Target, a response regulator from Aliarcobacter (possibly one domain of it): MHFSKQNVLIVEDDIETLEIMTEVFEPIFFKVYQAKDGYEAIENFQKNKIDVILCDINIPKLNGLDVVNNIRKANNDVVIIMVSAYSDSETLLKALNSVIQGYIVKPITSNKVKNILEKIDYHQNKDHPNQKIKLNDFITLDLLNSSS

Starting design, a 68-residue minibinder: SRENILNNLEILRNFQPQASEEFARQAESGEMSPEEVEAERRRLRKIMRDVREVMEQLHRELEEVDRQ

Structure prediction before any mutation:
């Protein structure tokens, strides 16, 4: 698992937690972007190439699940893992209705970092757009007609 | 979809031990009064019951999808 060419966006309003997570993931990823609220999260996602989002739910201005739903309107490829407290079942169940790839209960530990990286690797590998030749009969027919 | 059901089951399966471990850590930290610990334990019990019910529903939905 090598993430040294990938960018991560960390969304967390608690500054101490945000800095701790940045220190943890900075040596792993190519670049770590920070957002302290939902508007910053969307701006950073739009302005930068973001491969992974680690997002708290309870953040100011725009809730973390609303951030996810906004991003998913235009992007189904980015891996999104919620990193949040175990607050209540209603919030957890709402998160399941969003298109997320994982839910990690704070605080981040060494085992949880390993689990996060494994989840990212798993979900990125199952999204292989280059399989379109095998899954798109229209494109496959064009290749067969090329008489290569 | 089958993939969404499996992913949600994985999330819930991994959530349960994480929540229990964090509660145990908070309870042992000395940062909570005995009353606060007991209130948090009751809250966690409700969360775990709700999670189990959703997992049971997801398993039934998975069985329905697999029969197709």
């Amino acid at each position: 698992m090598h993430f040294s060419k990938q960018n991560v966006l960390i969304v967390e309003d608690d500054i101490e937690t945000l800095e701790i997570m940045t220190e943890v993931f900075e040596p792993i990823f190519f670049k770590v972007y920070q957002a302290k609220d939902g508007y910053e999260a969307i701006e950073n996602f739009q302005k930068n190439k973001i491969d992974v989002i680690l997002c708290d739910i309870n953040i100011p201005k725009l809730n973390g699940l609303d951030v996810v739903n906004n991003i998913r309107k235009a992007n189904n490829d980015v891996v999104i893992i919620m990193v949040s407290a175990y607050s209540d079942s209603e919030t957890l169940l709402k998160a399941l209705n969003s298109v997320i790839q994982g839910y990690i209960v704070k605080p981040i530990t060494s085992n949880k970092v390993k689990n996060i990286l494994e989840k990212i690797d798993y979900h990125q590998n199952k999204d292989h757009p280059n399989q379109k030749i095998k899954l798109n009969d229209f494109i496959t027919l064009d290749l067969l007609n090329s008489s290569s | 979809s089958r993939e969404n059901i499996l992913n949600n089951l994985e999330i819930l399966r991994n959530f349960q031990p994480q929540a229990s471990e964090e509660f145990a850590r908070q309870a042992e930290s000395g940062e909570m009064s005995p009353e606060e610990v007991e209130a948090e334990r009751r809250r966690l019990r409700k969360i775990m019951r709700d999670v189990r019910e959703v997992m049971e529903q997801l398993h039934r939905e998975l069985e329905e999808v697999d029969r197709q």

The site spanned the target's Tyr86–Ser89 stretch, a helix bearing Leu92, Leu93 and Leu96, and the loop and strand from Ile100 to Val105. The binder's first helix laid Ile11, Leu12 and Phe15 on this largely nonpolar surface, flanked by hydrogen bonds from Asn7 and Gln18, while its second helix ran past Tyr86–Ser89 to Leu93. All structures and all effects on binding were computed, not measured. Each mutant was made from, and compared with, the best design so far, called the parent sequence.

I47N was predicted to be advantageous. In the binder's second helix, Ile47 had only leaned on the target's Asp88. Asn47 kept that contact and hydrogen-bonded to the backbone of Ser87 and Ser89 and to the Ser89 side chain. A small polar group probably suited these exposed partners better than a hydrocarbon. Although the first helix lost its contacts with target Tyr86, this mutant became the parent sequence.

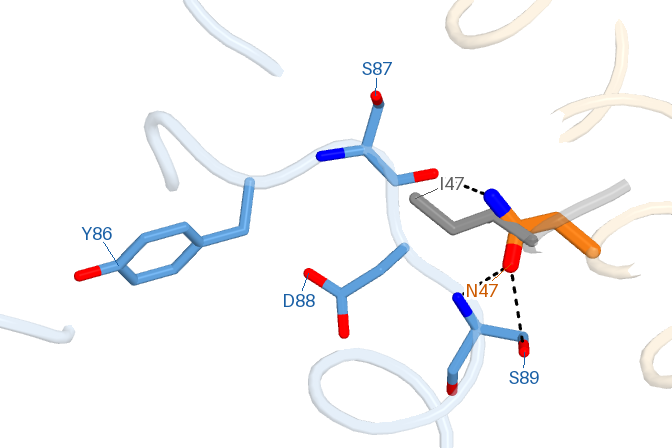
I47N beside target Tyr86, Ser87, Asp88 and Ser89, with the old side chain gray, the new one orange and target residues blue. Only one of the repeated predictions is pictured each time, with dashes for its possible hydrogen bonds; a bond that most other predictions lack is treated as absent in the text.

L12Y underperformed badly in silico. Leu12, on the first helix, had rested against the target's Leu92 and Leu96, and with tyrosine the complex could not be modelled reliably. The larger, hydroxyl-bearing ring may have fitted poorly between the two leucines.

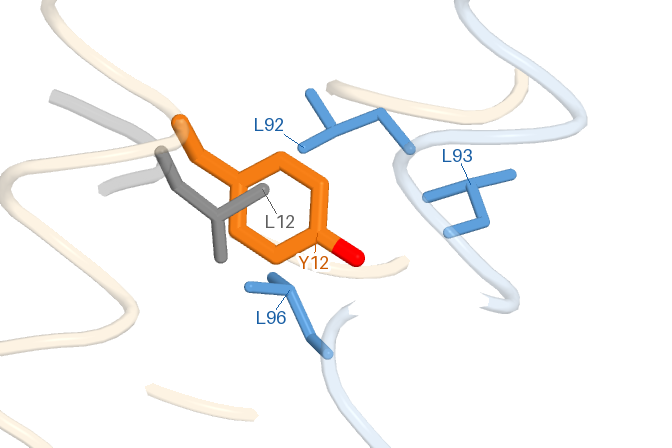
L12Y with target Leu92, Leu93 and Leu96.

A19N was predicted to be strongly damaging. The binder's Ala19 had just grazed target Ser87. Asn19 reached that residue's backbone with a hydrogen bond, but binder Gln18 lost its bond to the Tyr103 backbone and binder Asp50 stopped packing against Ser89. The extra bulk seemed to cost more nearby than the new bond repaid.

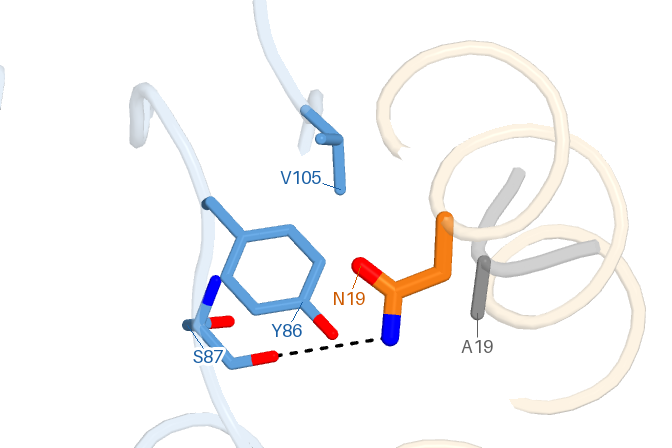
A19N near target Tyr86, Ser87 and Val105.

I11Q+F15M fell far below the parent sequence in silico. Binder Ile11 had covered the target's Leu96 and Ile100–Gly102, and Phe15 had touched Ser87, Leu92, Tyr103 and Val105. No dependable binding mode remained. Making one central residue polar and the other flexible plausibly weakened the nonpolar core, though their effects could not be separated.

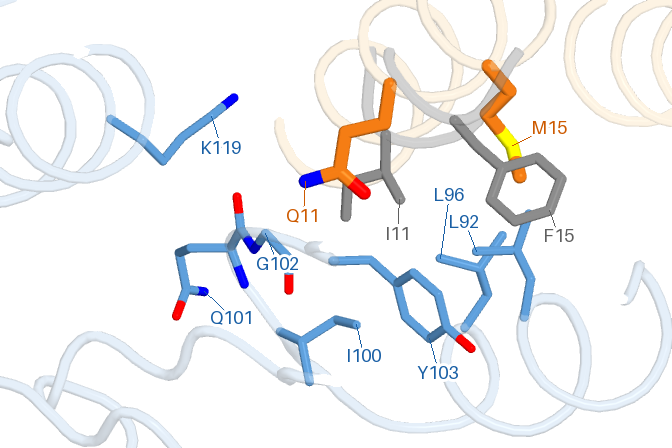
I11Q+F15M laid onto the parent's pose, among target Leu92, Leu96, Ile100–Tyr103 and Lys119.

F15L was also predicted to be very damaging. Leucine kept the position hydrophobic, yet the binder could no longer be placed with confidence. The broad ring of Phe15 was probably needed to bridge the target's Leu92 and the strand residues Tyr103 and Val105.

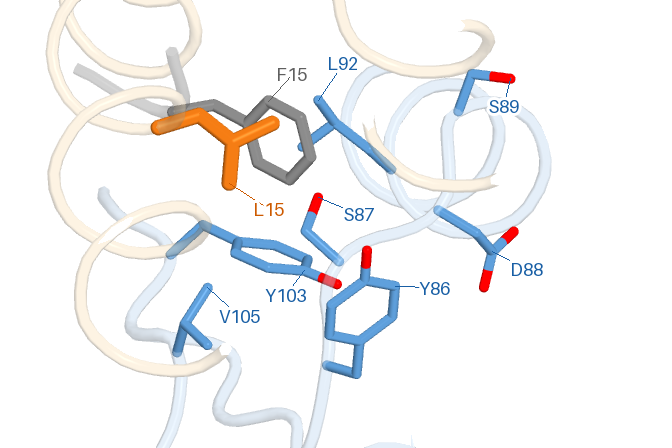
F15L with target Tyr86–Ser89, Leu92, Tyr103 and Val105.

A19D underperformed by a wide margin in silico. Where alanine had brushed target Ser87, aspartate found no stable partner, and the binder shifted. Its Ile11 lost Gln101, Phe15 lost Val105, and Gln18 lost the bond to the Tyr103 backbone. As with asparagine, there appeared to be little room for a larger side chain.

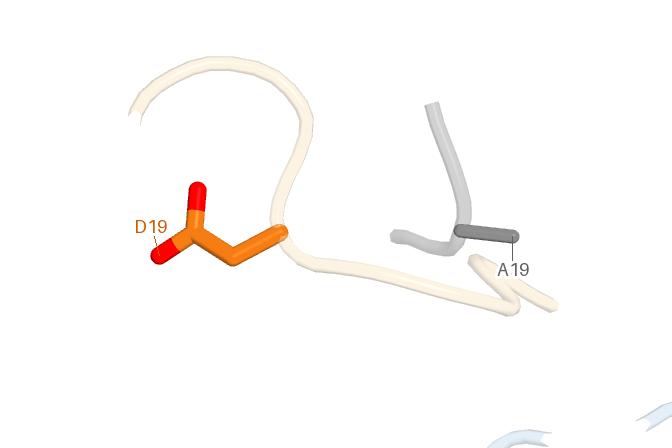
A19D with the parent binder laid onto the new pose, where no target residue lies close enough to be drawn.

For E10K+L12R, the prediction was severe damage. Binder Glu10 had formed a salt bridge with target Lys119, and Leu12 had sat on Leu92 and Leu96. The mutant gave no trustworthy complex. Like charges facing each other at Lys119, or a charge on the leucine patch, could each have been responsible.

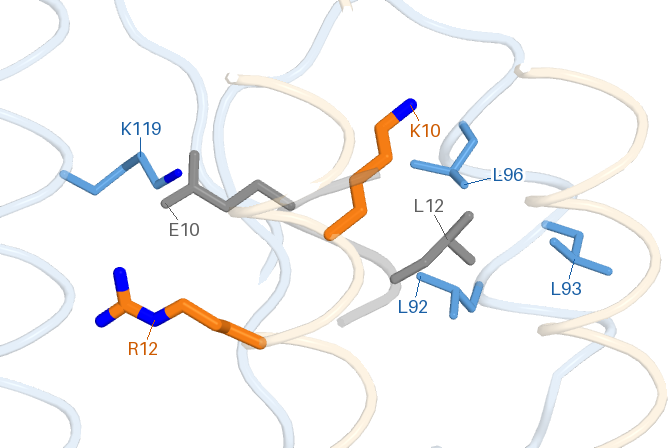
E10K+L12R laid onto the parent's pose, with target Leu92, Leu93, Leu96 and Lys119.

E10D+A19Y markedly underperformed in silico. Asp10 preserved the salt bridge to target Lys119, while Tyr19 packed against Ser87 and bonded to the Ser87 and Ser89 backbone. However, the binder moved, breaking its backbone bonds from Gln18 to Tyr103 and from Asn47 to Ser87. Crowding at position 19 would match the earlier mutants, although Asp10 may have contributed.

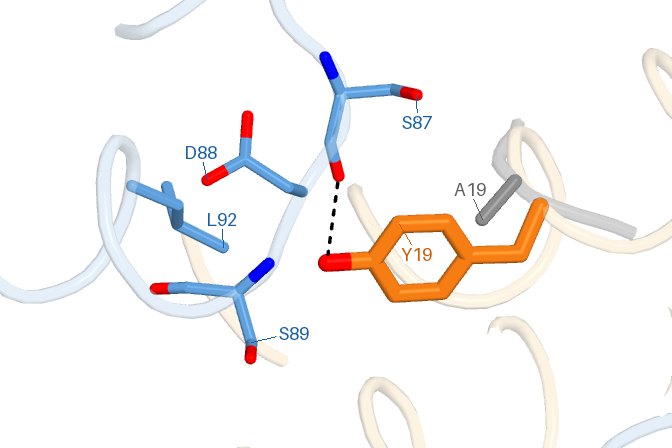
The A19Y change of E10D+A19Y, with the parent binder laid onto the new pose, near target Ser87–Ser89 and Leu92.

E21M+E22L was predicted to do heavy damage. Both glutamates lay at the rim of the first helix, Glu21 just reaching target Lys112 and Glu22 skimming Ser87, Lys106 and Pro107. The mutant's placement was uncertain. Such slight contacts did not explain so large a loss, though attraction to the two lysines may have mattered.

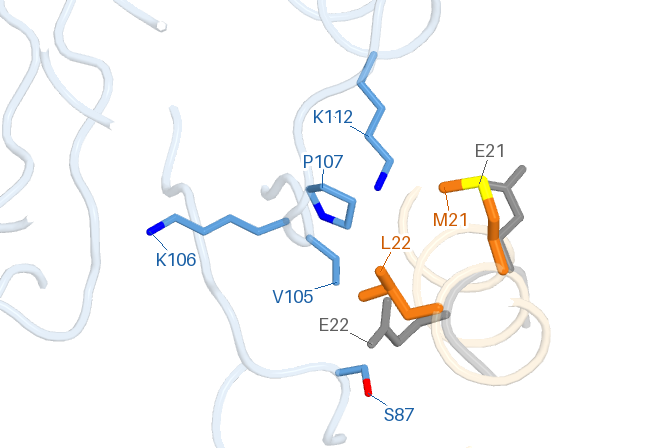
E21M+E22L laid onto the parent's pose, with target Ser87, Val105–Pro107 and Lys112.

N8S+R43Y did much worse than the parent sequence in silico. Binder Asn8 had made only glancing contact with target Leu96, whereas Arg43, on the second helix, had hydrogen-bonded to Ser87. No reliable arrangement emerged. Loss of the arginine's long polar reach was one possible cause, but neither change was tested alone.

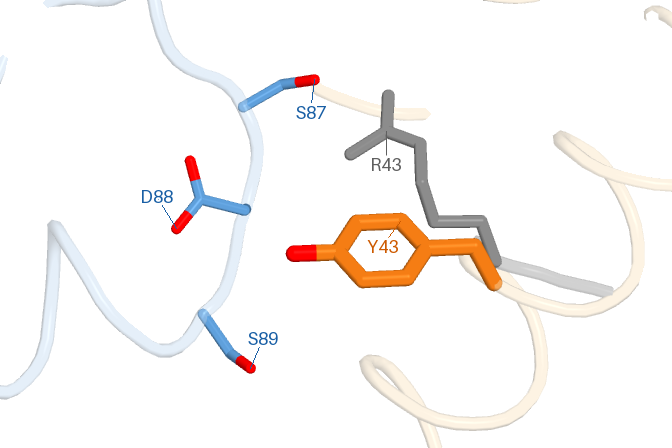
The R43Y change of N8S+R43Y laid onto the parent's pose, beside target Ser87–Ser89.

Q26K+N47I was predicted to be highly damaging. Binder position 26 had no lasting target contact with either side chain. Restoring Ile47 removed the hydrogen bonds to Ser87 and Ser89, leaving only packing against Ser89, and binder Ile11 and Gln18 lost touch with Gln101 and Lys112, respectively. This agreed with the earlier gain from Asn47, without excluding an effect of Lys26.

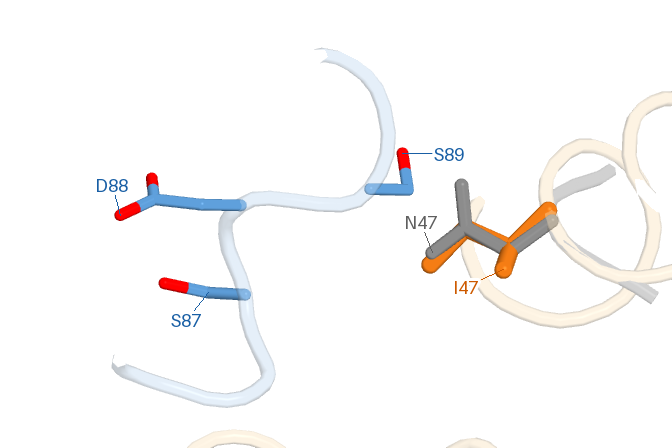
The N47I change of Q26K+N47I with target Ser87–Ser89.

D50L underperformed sharply in silico. Asp50, one helical turn beyond the binder's Asn47, had packed against and hydrogen-bonded to target Ser89. Leucine could not supply that bond, and no convincing complex was obtained, suggesting that this position also preferred a polar group.

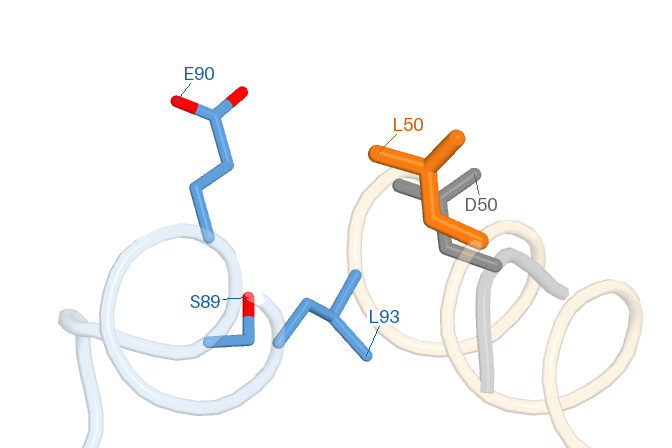
D50L near target Ser89, Glu90 and Leu93.

N7H+R25F was predicted to be very damaging. Binder His7 retained Asn7's bond to the target's Ile100 backbone and packed against Gln101, which Ile11 no longer touched. Phe25 lost the faint contact that Arg25 had made with Pro107. These small differences did not account for the size of the drop.

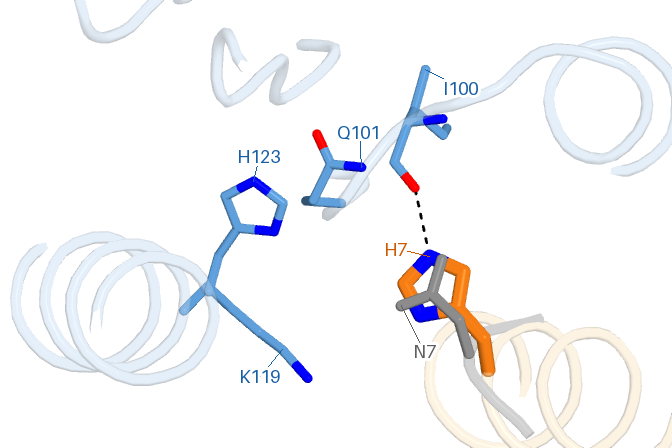
The N7H change of N7H+R25F with target Ile100, Gln101, Lys119 and His123.

N7R+L12M lagged far behind the parent sequence in silico. The changes replaced the binder's short link to the Ile100 backbone and its branched contact with Leu92 and Leu96, and the binding mode became unreliable. Either longer, more flexible side chain could have spoiled a close fit.

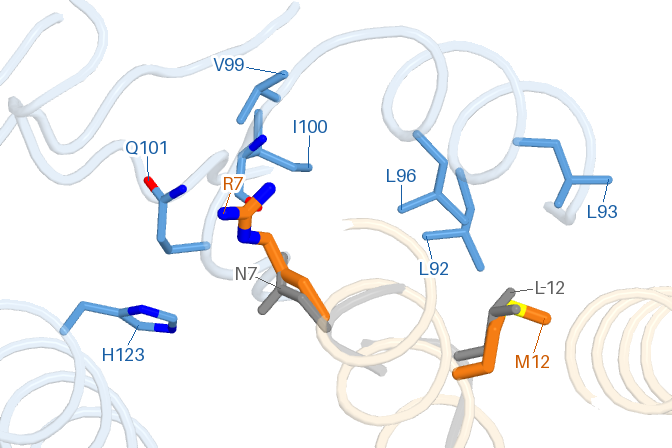
N7R+L12M laid onto the parent's pose, with target Leu92, Leu93, Leu96, Val99–Gln101 and His123.

N47D outperformed the parent sequence in silico. Asp47 gave up the bond to the target's Ser87 backbone but still packed against Asp88 and Ser89 and bonded to both the backbone and side chain of Ser89. Binder Phe15 gained contacts with Asp88 and Ser89, and Glu22 settled against Ser87, while Asp50 stopped packing on Ser89. A carboxylate may have been the better acceptor for the serine's amide and hydroxyl, despite the neighboring Asp88. This mutant became the parent sequence.

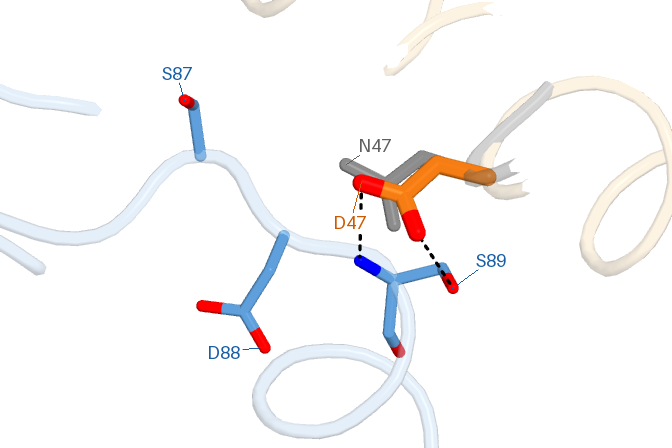
N47D beside target Ser87–Ser89.

E10W+N14D was predicted to be advantageous. Binder Trp10 traded Glu10's salt bridge for packing against the target's Lys119, Tyr122 and Ile139, and Asp14 took over the bridge to Lys119, which Asn14 had scarcely reached. Binder Arg13 also paired with Asp142, Asn7 packed against His123, and Gln18 against Ile104. The pair apparently added nonpolar contact while keeping the lysine's charge matched, but neither change could be credited alone. Both were carried into the parent sequence.

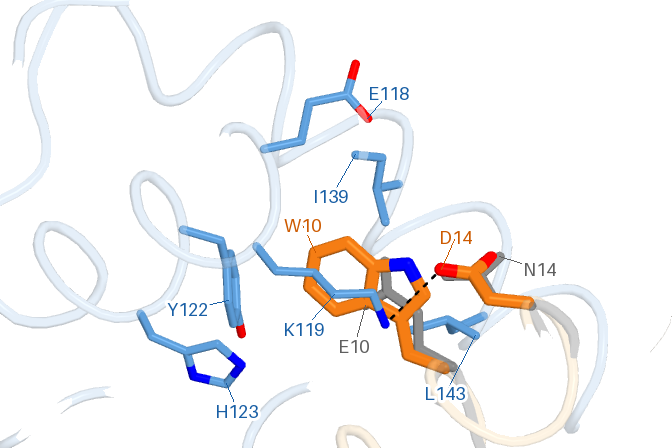
E10W+N14D with the parent binder laid onto the new pose, near target Glu118, Lys119, Tyr122, His123, Ile139 and Leu143.

D47H underperformed heavily in silico. His47 kept the bond to the target's Ser89 backbone, but lost the one to its hydroxyl and packed against Glu90 and Leu93 instead of Asp88 and Ser89. The binder gained contacts with Tyr86 and Leu96, while its Phe15 lost Ser87 and Asp88 and its Gln18 lost Ile104. The ring was probably too large to sit against Ser89 as asparagine and aspartate had.

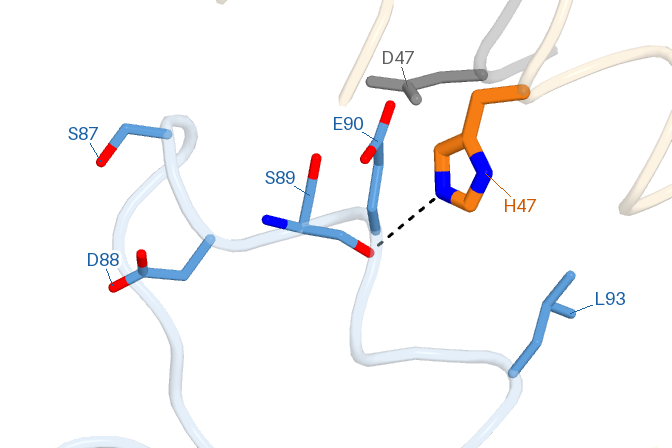
D47H with target Ser87–Glu90 and Leu93.

The best design overall carried E10W+N14D+I47D, had a confidently modelled interface, and far outperformed the starting design in silico: SRENILNNLWILRDFQPQASEEFARQAESGEMSPEEVEAERRRLRKDMRDVREVMEQLHRELEEVDRQ

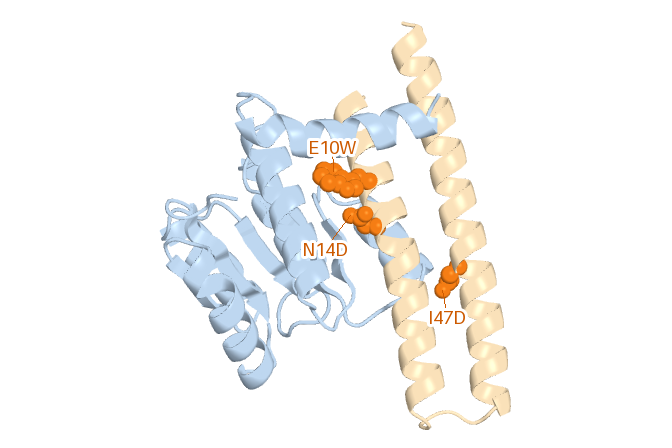
The whole final complex, with the target pale blue, the binder pale orange and the side chains that differ from the start as orange spheres.

The predictions favored a closely fitted nonpolar core on the binder's first helix: Ile11 over the target's Leu96 and Ile100–Gly102, Leu12 on Leu92 and Leu96, and aromatic Phe15 spanning Leu92, Tyr103 and Val105. Binder Asn7 and Gln18 held either end through bonds to the target backbone. On the second helix, position 47 did best with a small hydrogen-bond acceptor facing target Ser89, aspartate ahead of asparagine, while Val54 rested on Leu93. Near target Lys119, the favored pairing was a large aromatic at binder position 10 and an acid at 14, with Arg13 reaching Asp142.

The predictions argued against enlarging the binder's Ala19, even for a new hydrogen bond, and against replacing Leu12 or shrinking Phe15. They also disfavored isoleucine or histidine at 47 and leucine at 50. The case for keeping Asn7, Ile11, Glu21, Glu22 and Arg43 was less certain, since these were altered only in double mutants.